Nanobody mutations against a putative Staphylococcaceae synthase

The target was a putative 2-succinyl-6-hydroxy-2,4-cyclohexadiene-1-carboxylate synthase from Staphylococcaceae. Its site was a largely helical surface, with hydrophobic patches set among charged side chains and neighbouring loops.

Target sequence: MTGIGSGLGGAFNILYIDLPGFGRTISTGSGYDMETLADSLKMILDELHLEKVVILGYSMGGRVALAFTIMHPRHVRTLILESASAGLKTASERIQRAAVDEERARKIISDYQAFLDEWEGMGLFQTQKTLSEESSSRQRKMRESQQPEEVADSLRKYGTGVQPSYWDKLPQLDMPVLLIAGGRDRKFVSINREMAERIPHATLEIVEGAGHNIHLESREKFGTIISEFLT

Starting nanobody, numbered sequentially rather than by an antibody scheme: QVQLQESGGGLVQAGGSLRLSCAASGTSISNYYMGWYRQAPGKERELVAGITSDGDALYADSVKSRFTISRDNAKNTVYLQMNSLKPEDTAVYYCAADSIYLPDYDYWGQGTQVTVSS

Here is the predicted structure of the unmutated complex.
């Protein structure tokens, strides 16, 4: 789920960021990092004459949304982060994560189908066991449509191990911020509770029964939470 | 449920050696980047060593040449051989597993105490 969409009542537009494949207009395969990606997004908004937007980012897309908002706060009416993080706090953590992400990138390029098989087996075991066969098949087809080289590039160029930590910049966020975490996703519940403590105008919503992908695992509650926050 | 259990810690004199083990259950470590971290009282947890699924190792400068990380996928276990131990190595040592296939998910053990007396 990527790209730019219309917002509520015409006062703003909702931008959805869902990696990998952060919008076809941005995912080019050329060399870029988190900050360059945020600047490219600003140029797109300028060309579309969108002065203020609502940004929703999921997981890796949430890290992009956060970076954009820190760099270009005047363009953001409201920030919504689903299962996101402000990055890794220490250089040591970032170095290890970059090594892990390089291994992931190599395996994705080597055999993308095998990578997806392993990924789905692990993810579906924990929180997505109740998805219908139709829903699971749609998720698999959507992932299969991604180009392995672009997925690998996203890890190498703006994975968590190569992005700056934004923890110290969270107090600078003056706009309303909605943080959403799944109750079964204990790591991200903890991360998002800490983020909420640092963000001046944060609202934290925990969706009980959901894991990491809340918009898939609890679609209606996810939509209600966002709609109520924006109105 | 993935679980990691460290063992092999204890008290040792400076210059001595210890071998830590991290046994995993609930999954095969063959799909994980494995690491050892340590935390001394009042300090932040720091990376000691990491090892890819293919066996490539990374070490913190402070332990390079003295420590060796290894993995045995058949035993579902990761090891840290610690030689030439110094009092500065005193810490709780933690095993960590980062899933190659589930980004943003990592698992941690409960830790094992290593104390190096002078």
């Amino acid at each position: 789920m990527t790209g730019i969409g219309s917002g509520l009542g015409g006062a703003f537009n909702i931008l959805y960021i869902d990696l990998p494949g952060f919008g076809r207009t941005i995912s080019t395969g050329s060399g870029y990092d988190m900050e360059t990606l945020a600047d490219s997004l600003k140029m797109i908004l300028d060309e579309l004459h969108l002065e203020k937007v609502v940004i929703l980012g999921y997981s890796m897309g949430g890290r992009v949304a956060l970076a954009f908002t820190i760099m270009h706060p005047r363009h953001v009416r409201t920030l919504i982060l689903e299962s996101a993080s402000a990055g890794l706090k220490t250089a040591s953590e970032r170095i290890q994560r970059a090594a892990v992400d390089e291994e992931r990138a190599r395996k994705i390029i080597s055999d993308y189908q095998a990578f997806l098989d392993e990924w789905e087996g692990m993810g579906l075991f924990q929180t997505q066991k109740t998805l219908s066969e139709e829903s699971s098949s749609r998720q698999r087809k959507m992932r299969e449509s991604q180009q392995p080289e672009e997925v690998a590039d996203s890890l190498r160029k703006y994975g968590t191990g190569v992005q700056p930590s934004y923890w110290d910049k969270l107090p600078q966020l003056d706009m309303p911020v909605l943080l959403i975490a799944g109750g079964r996703d204990r790591k991200f519940v903890s991360i998002n509770r800490e983020m909420a403590e640092r963000i001046p105008h944060a609202t934290l919503e925990i969706v009980e029964g959901a894991g990491h992908n809340i918009h898939l695992e609890s679609r209606e509650k996810f939509g209600t939470i966002i709609s109520e926050f924006l109105t | 449920q993935v679980q990691l259990q460290e063992s092999g810690g204890g008290l040792v004199q400076a210059g001595g050696s210890l071998r830590l083990s991290c046994a995993a259950s609930g999954t095969s470590i063959s799909n994980y980047y494995m690491g050892w971290y340590r935390q001394a009282p009042g300090k932040e947890r720091e990376l000691v060593a990491g090892i890819t699924s293919d066996g490539d190792a990374l070490y913190a400068d402070s332990v390079k040449s003295r420590f060796t990380i290894s993995r045995d996928n058949a035993k579902n276990t990761v090891y840290l051989q610690m030689n030439s131990l110094k009092p500065e190595d005193t810490a709780v040592y933690y095993c960590a597993a980062d899933s190659i296939y589930l980004p943003d998910y990592d698992y941690w053990g409960q830790g094992t105490q290593v104390t190096v007396s002078s």

At the outset, the binder's framework, CDR1 and CDR2 lay along the target helix from S92 to K107, while CDR3 also reached target W119, M122, K187 and F188. All structures and outcomes here reflect a computational model's picture of the interface, and none was measured.

1. The first variant, Y33->F in CDR1, ranked better than the start and was carried forward. Without its hydroxyl, the ring left target Q96 but stayed against A99 and V100, a nonpolar patch that plausibly suited phenylalanine. Binder E44 and Y105 picked up target T90 and Q126, respectively, while binder L47 lost its backbone hydrogen bond to target S92.

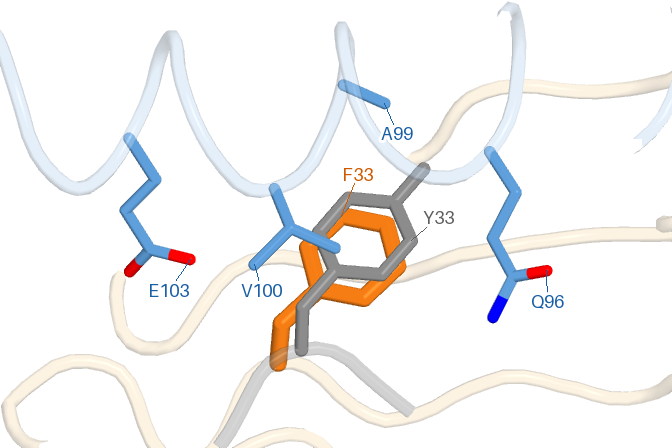
Y33->F, with the old side chain gray, the new one orange, and target Q96, A99, V100 and E103 blue. The close-ups each come from a single predicted structure, whose polar contacts are dashed; a bond that most other predictions lack is treated as absent in the text.

2. With L102->F in CDR3, predicted affinity decreased sharply. The ring retained leucine's contacts with target W119, M122 and G123, but not Q126. Binder S53 lost its hydrogen bond to target K107, and binder D104 its salt bridge to target K187, suggesting that fitting the ring into this background disturbed polar contacts elsewhere.

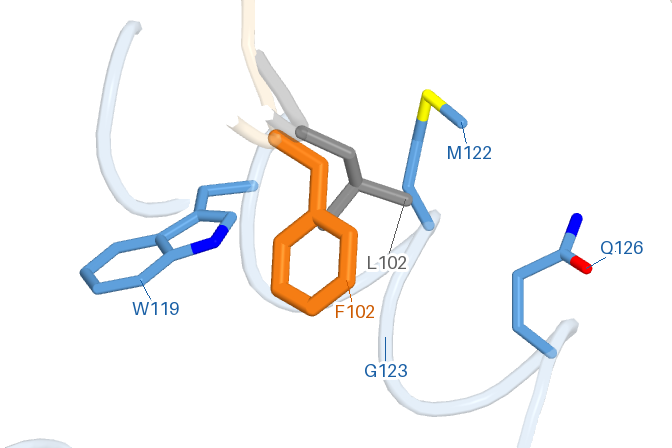
L102->F beside target W119, M122, G123 and Q126.

3. Combining T52->S in CDR2 with L102->F and D106->L in CDR3 scored below the best design so far. Serine only grazed target E103, where threonine had packed. Binder F102 reached target L124 and F125, and L106 turned a marginal contact with target K187 into a backbone hydrogen bond. Losing the salt bridge from binder D104 to target R97 may have offset these gains, though no single mutation could be blamed.

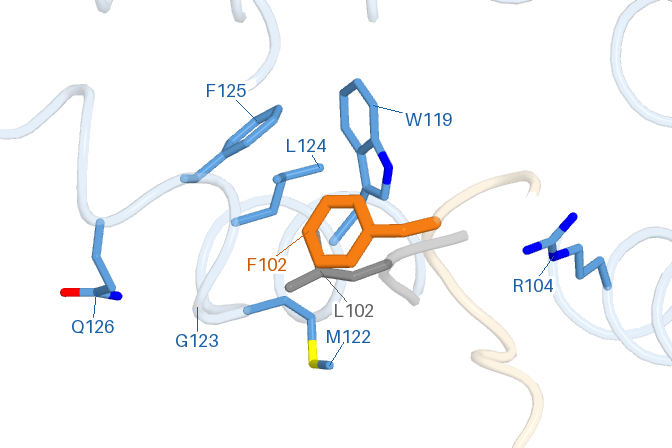
L102->F among target R104, W119, M122, L124 and F125.

4. S99->W in CDR3 was predicted to be strongly deleterious. Tryptophan preserved the backbone hydrogen bond to target R104 and added packing against M122, but binder L102 lost target M122 and Q126. In this background, the indole may have competed with that leucine for the same surface.

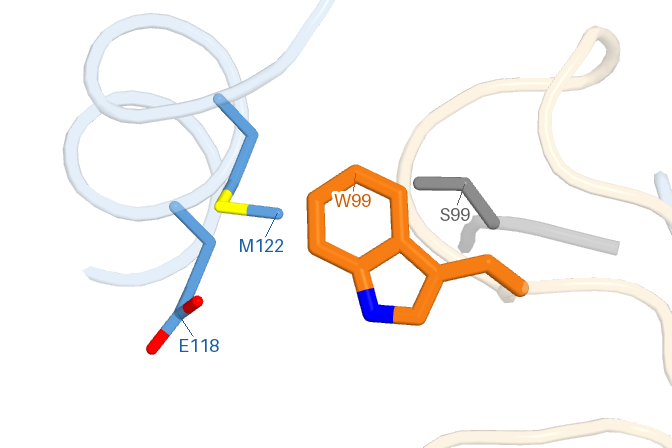
S99->W near target E118 and M122.

5. D98->S in CDR3 was predicted to be neutral and was not kept. The position traded packing against target V100 for a hydrogen bond to Q96. Binder F33 and L47 gained contacts along the target helix as Y37, T52 and S53 gave some up, so the changes may have roughly cancelled.

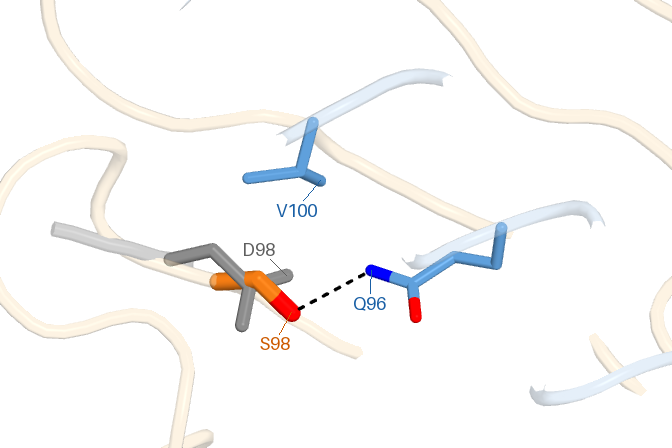
D98->S with target Q96 and V100.

6. A variant spanning all three CDRs, with F33->L, S53->Q and P103->R, ranked far worse. Previously, F33 had covered target A99 and V100, S53 had hydrogen-bonded to target E103 and K107, and P103 had rested against target R104. The variant could not be placed reliably, so repulsion between the new arginine and target R104 was only one possible cause.

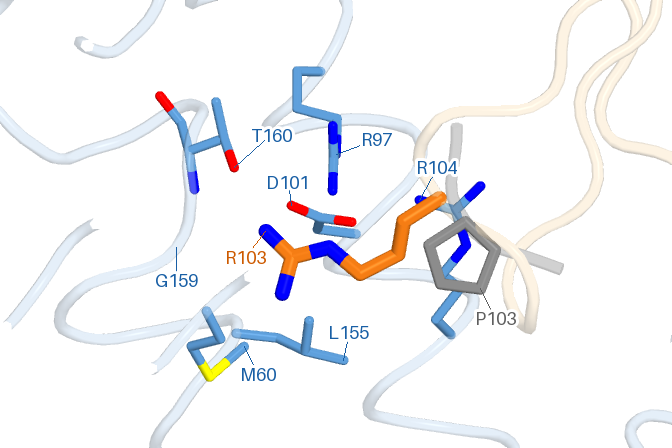
P103->R laid onto the earlier design's pose, near target R97, D101 and R104.

7. I100->T in CDR3 was expected to reduce affinity greatly. Isoleucine had lain against target E103, R104 and K107, whose side chains offer hydrocarbon stems beneath their charged tips. No dependable binding geometry emerged for threonine, which, being smaller and more polar, probably covered those stems poorly.

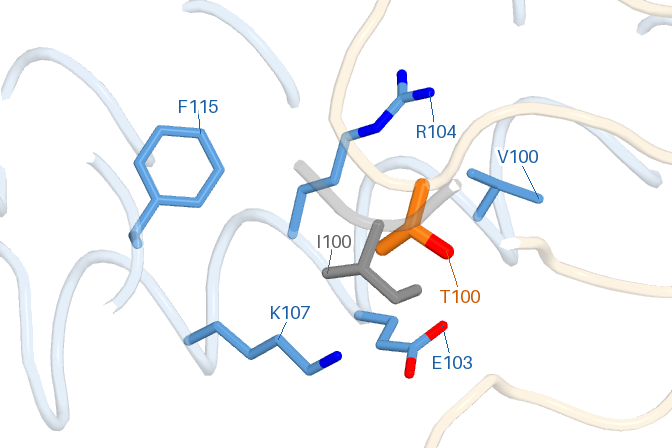
I100->T amid target V100, E103, R104, K107 and F115.

8. Replacing three CDR3 tyrosines through Y101->D, Y105->K and Y107->R scored far below the best design so far. Y101 had contacted target K107, F115, E118 and M122, while Y105 met target Q126 and Y107 only brushed it. The new arrangement was uncertain, but exchanging aromatic surface for charges, including an acid near target E118, could have been costly.

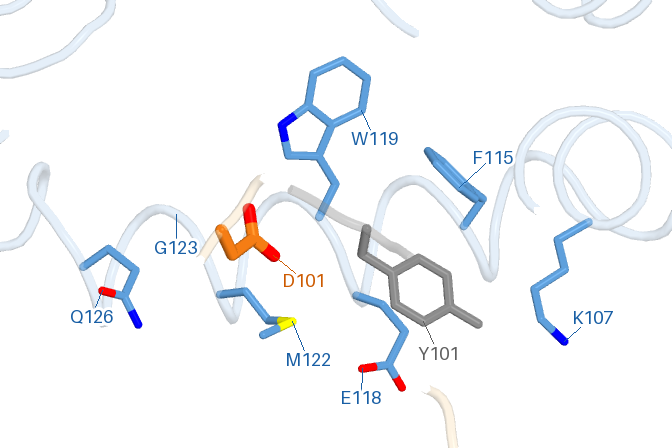
Y101->D superimposed on the earlier design's pose, with target K107, F115, E118 and M122.

9. Predicted affinity decreased steeply with S99->K. Serine's contact had been a backbone hydrogen bond to target R104, and the lysine variant had no trustworthy placement. A positive charge near that arginine may have been unfavorable, but there were no new contacts to show it.

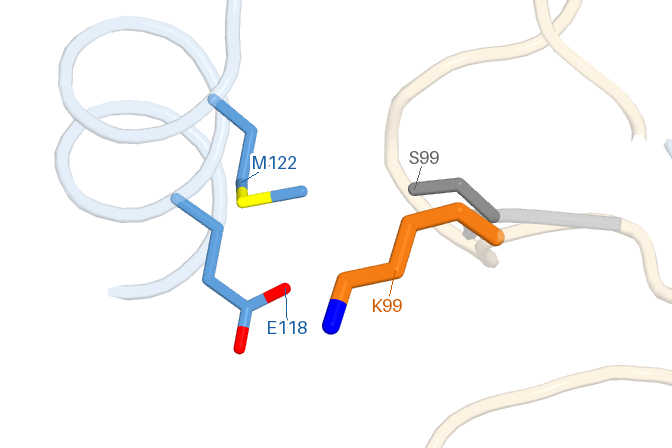
S99->K alongside target E118 and M122.

10. Together, T52->S, D98->Y and L102->F were expected to enhance affinity, and all three were kept. Tyrosine spanned target Q96 and V100, where aspartate had packed against V100 alone. Binder F102 held target W119 and M122 and exchanged G123 and Q126 for L124, while S52 made little contact with target E103. The other two mutations had also appeared in the lower-ranked third variant, which hinted that Y98's broader packing mattered, although no variant isolated it.

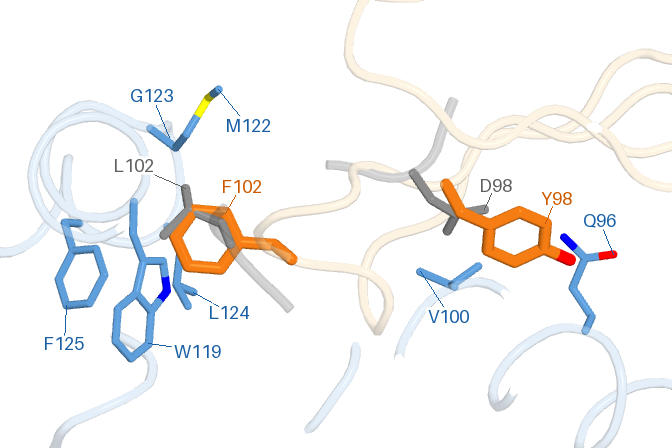
L102->F and D98->Y with target Q96, V100, W119, M122 and L124.

11. Y105->M ranked worse than the new best design so far. By now, the tyrosine was hydrogen-bonded to target D185 and H212 and nestled against K187 and F188. Methionine touched target Q126 instead, presumably because it offered neither the ring nor the hydroxyl that suited this partly polar niche.

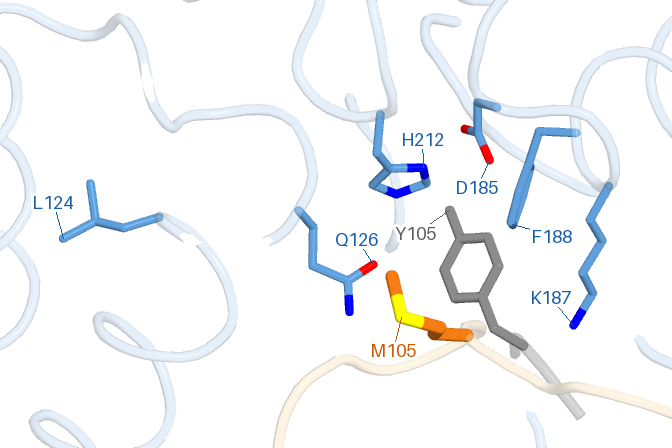
Y105->M near target Q126, D185, K187, F188 and H212.

12. Pairing G50->S in CDR2 with Y101->K was predicted to be highly deleterious. Glycine had only skimmed target Q96, whereas tyrosine had covered target F115, E118, W119 and M122. The resulting complex was too uncertain to interpret. As in the eighth variant, a charge may have been a poor substitute for that ring, though both tests included other mutations.

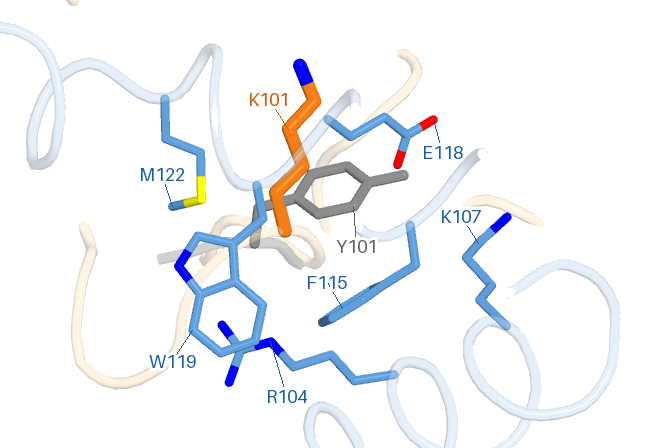
Y101->K beside target F115, E118, W119 and M122.

13. The combination of G50->P, F102->Y and D106->F was expected to reduce affinity. Proline, like glycine, scarcely met target Q96. Binder Y102 gained hydrogen bonds to target W119 but left L124, and F106 replaced the salt bridge to target K187 with a glancing contact. The added hydrogen bonds apparently did not repay those losses.

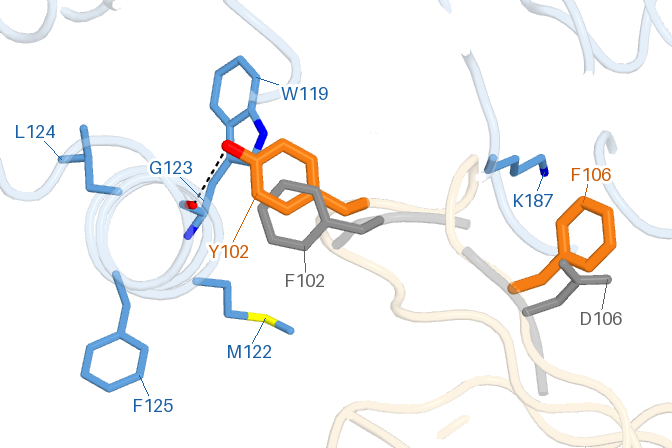
F102->Y and D106->F with target W119, M122, L124 and K187.

14. S99->W with D106->L scored above the best design so far, and both were retained. Where serine had hardly reached target V100, tryptophan lay against M122, and leucine exchanged the salt bridge to target K187 for a backbone hydrogen bond. Binder Y101 and F102 released target M122, with F102 also leaving target W119 and gaining F188. Tryptophan may have fitted here, unlike in the fourth variant, because binder position 102 found another surface, but its contribution could not be separated from leucine's.

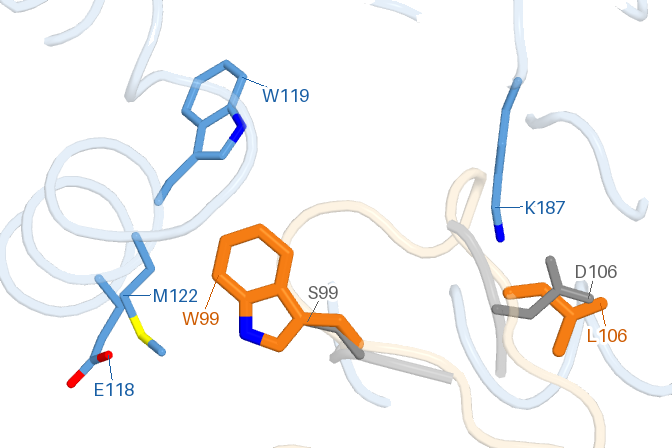
S99->W and D106->L near target E118, W119, M122 and K187.

The fourteenth variant was the overall best, carrying Y33->F, T52->S, D98->Y, S99->W, L102->F and D106->L. It ranked far better than the start, and its interface was predicted with confidence.

Final sequence: QVQLQESGGGLVQAGGSLRLSCAASGTSISNYFMGWYRQAPGKERELVAGISSDGDALYADSVKSRFTISRDNAKNTVYLQMNSLKPEDTAVYYCAAYWIYFPDYLYWGQGTQVTVSS

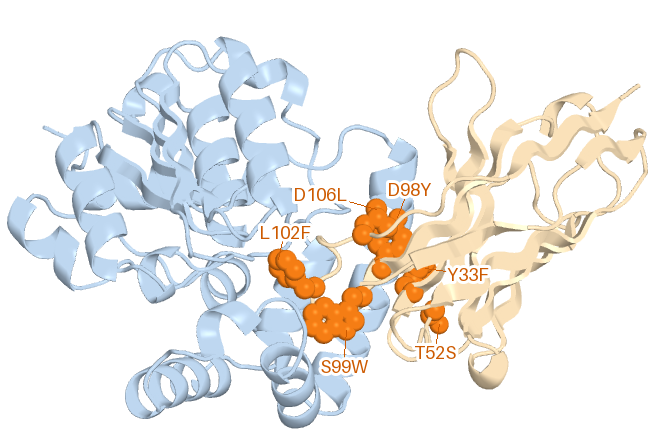
The final complex, with the target pale blue, the binder pale orange and side chains that differ from the start as orange spheres.

For this target, the predictions favored an aromatic-rich interface carried mainly by CDR3. Along the target helix, they preferred rings at binder F33 and Y98 over target Q96 and V100, and hydrophobic I100 against target E103 and K107. Beyond it, the favored arrangement put binder W99 on target M122, Y101 on target F115 and W119, and F102 and Y105 on target L124 and F188. Polar links completed it, joining binder S53, D56, D104 and Y105 to target E103, R106, R97 and D185, respectively.

The predictions disfavored variants with lysine at binder position 99, a small polar residue at 100, a charge at 101 or no tyrosine at 105. They also argued against adding bulk at 99 or 102 in isolation: W99 and F102 each ranked far worse alone, and entered better designs only alongside other mutations.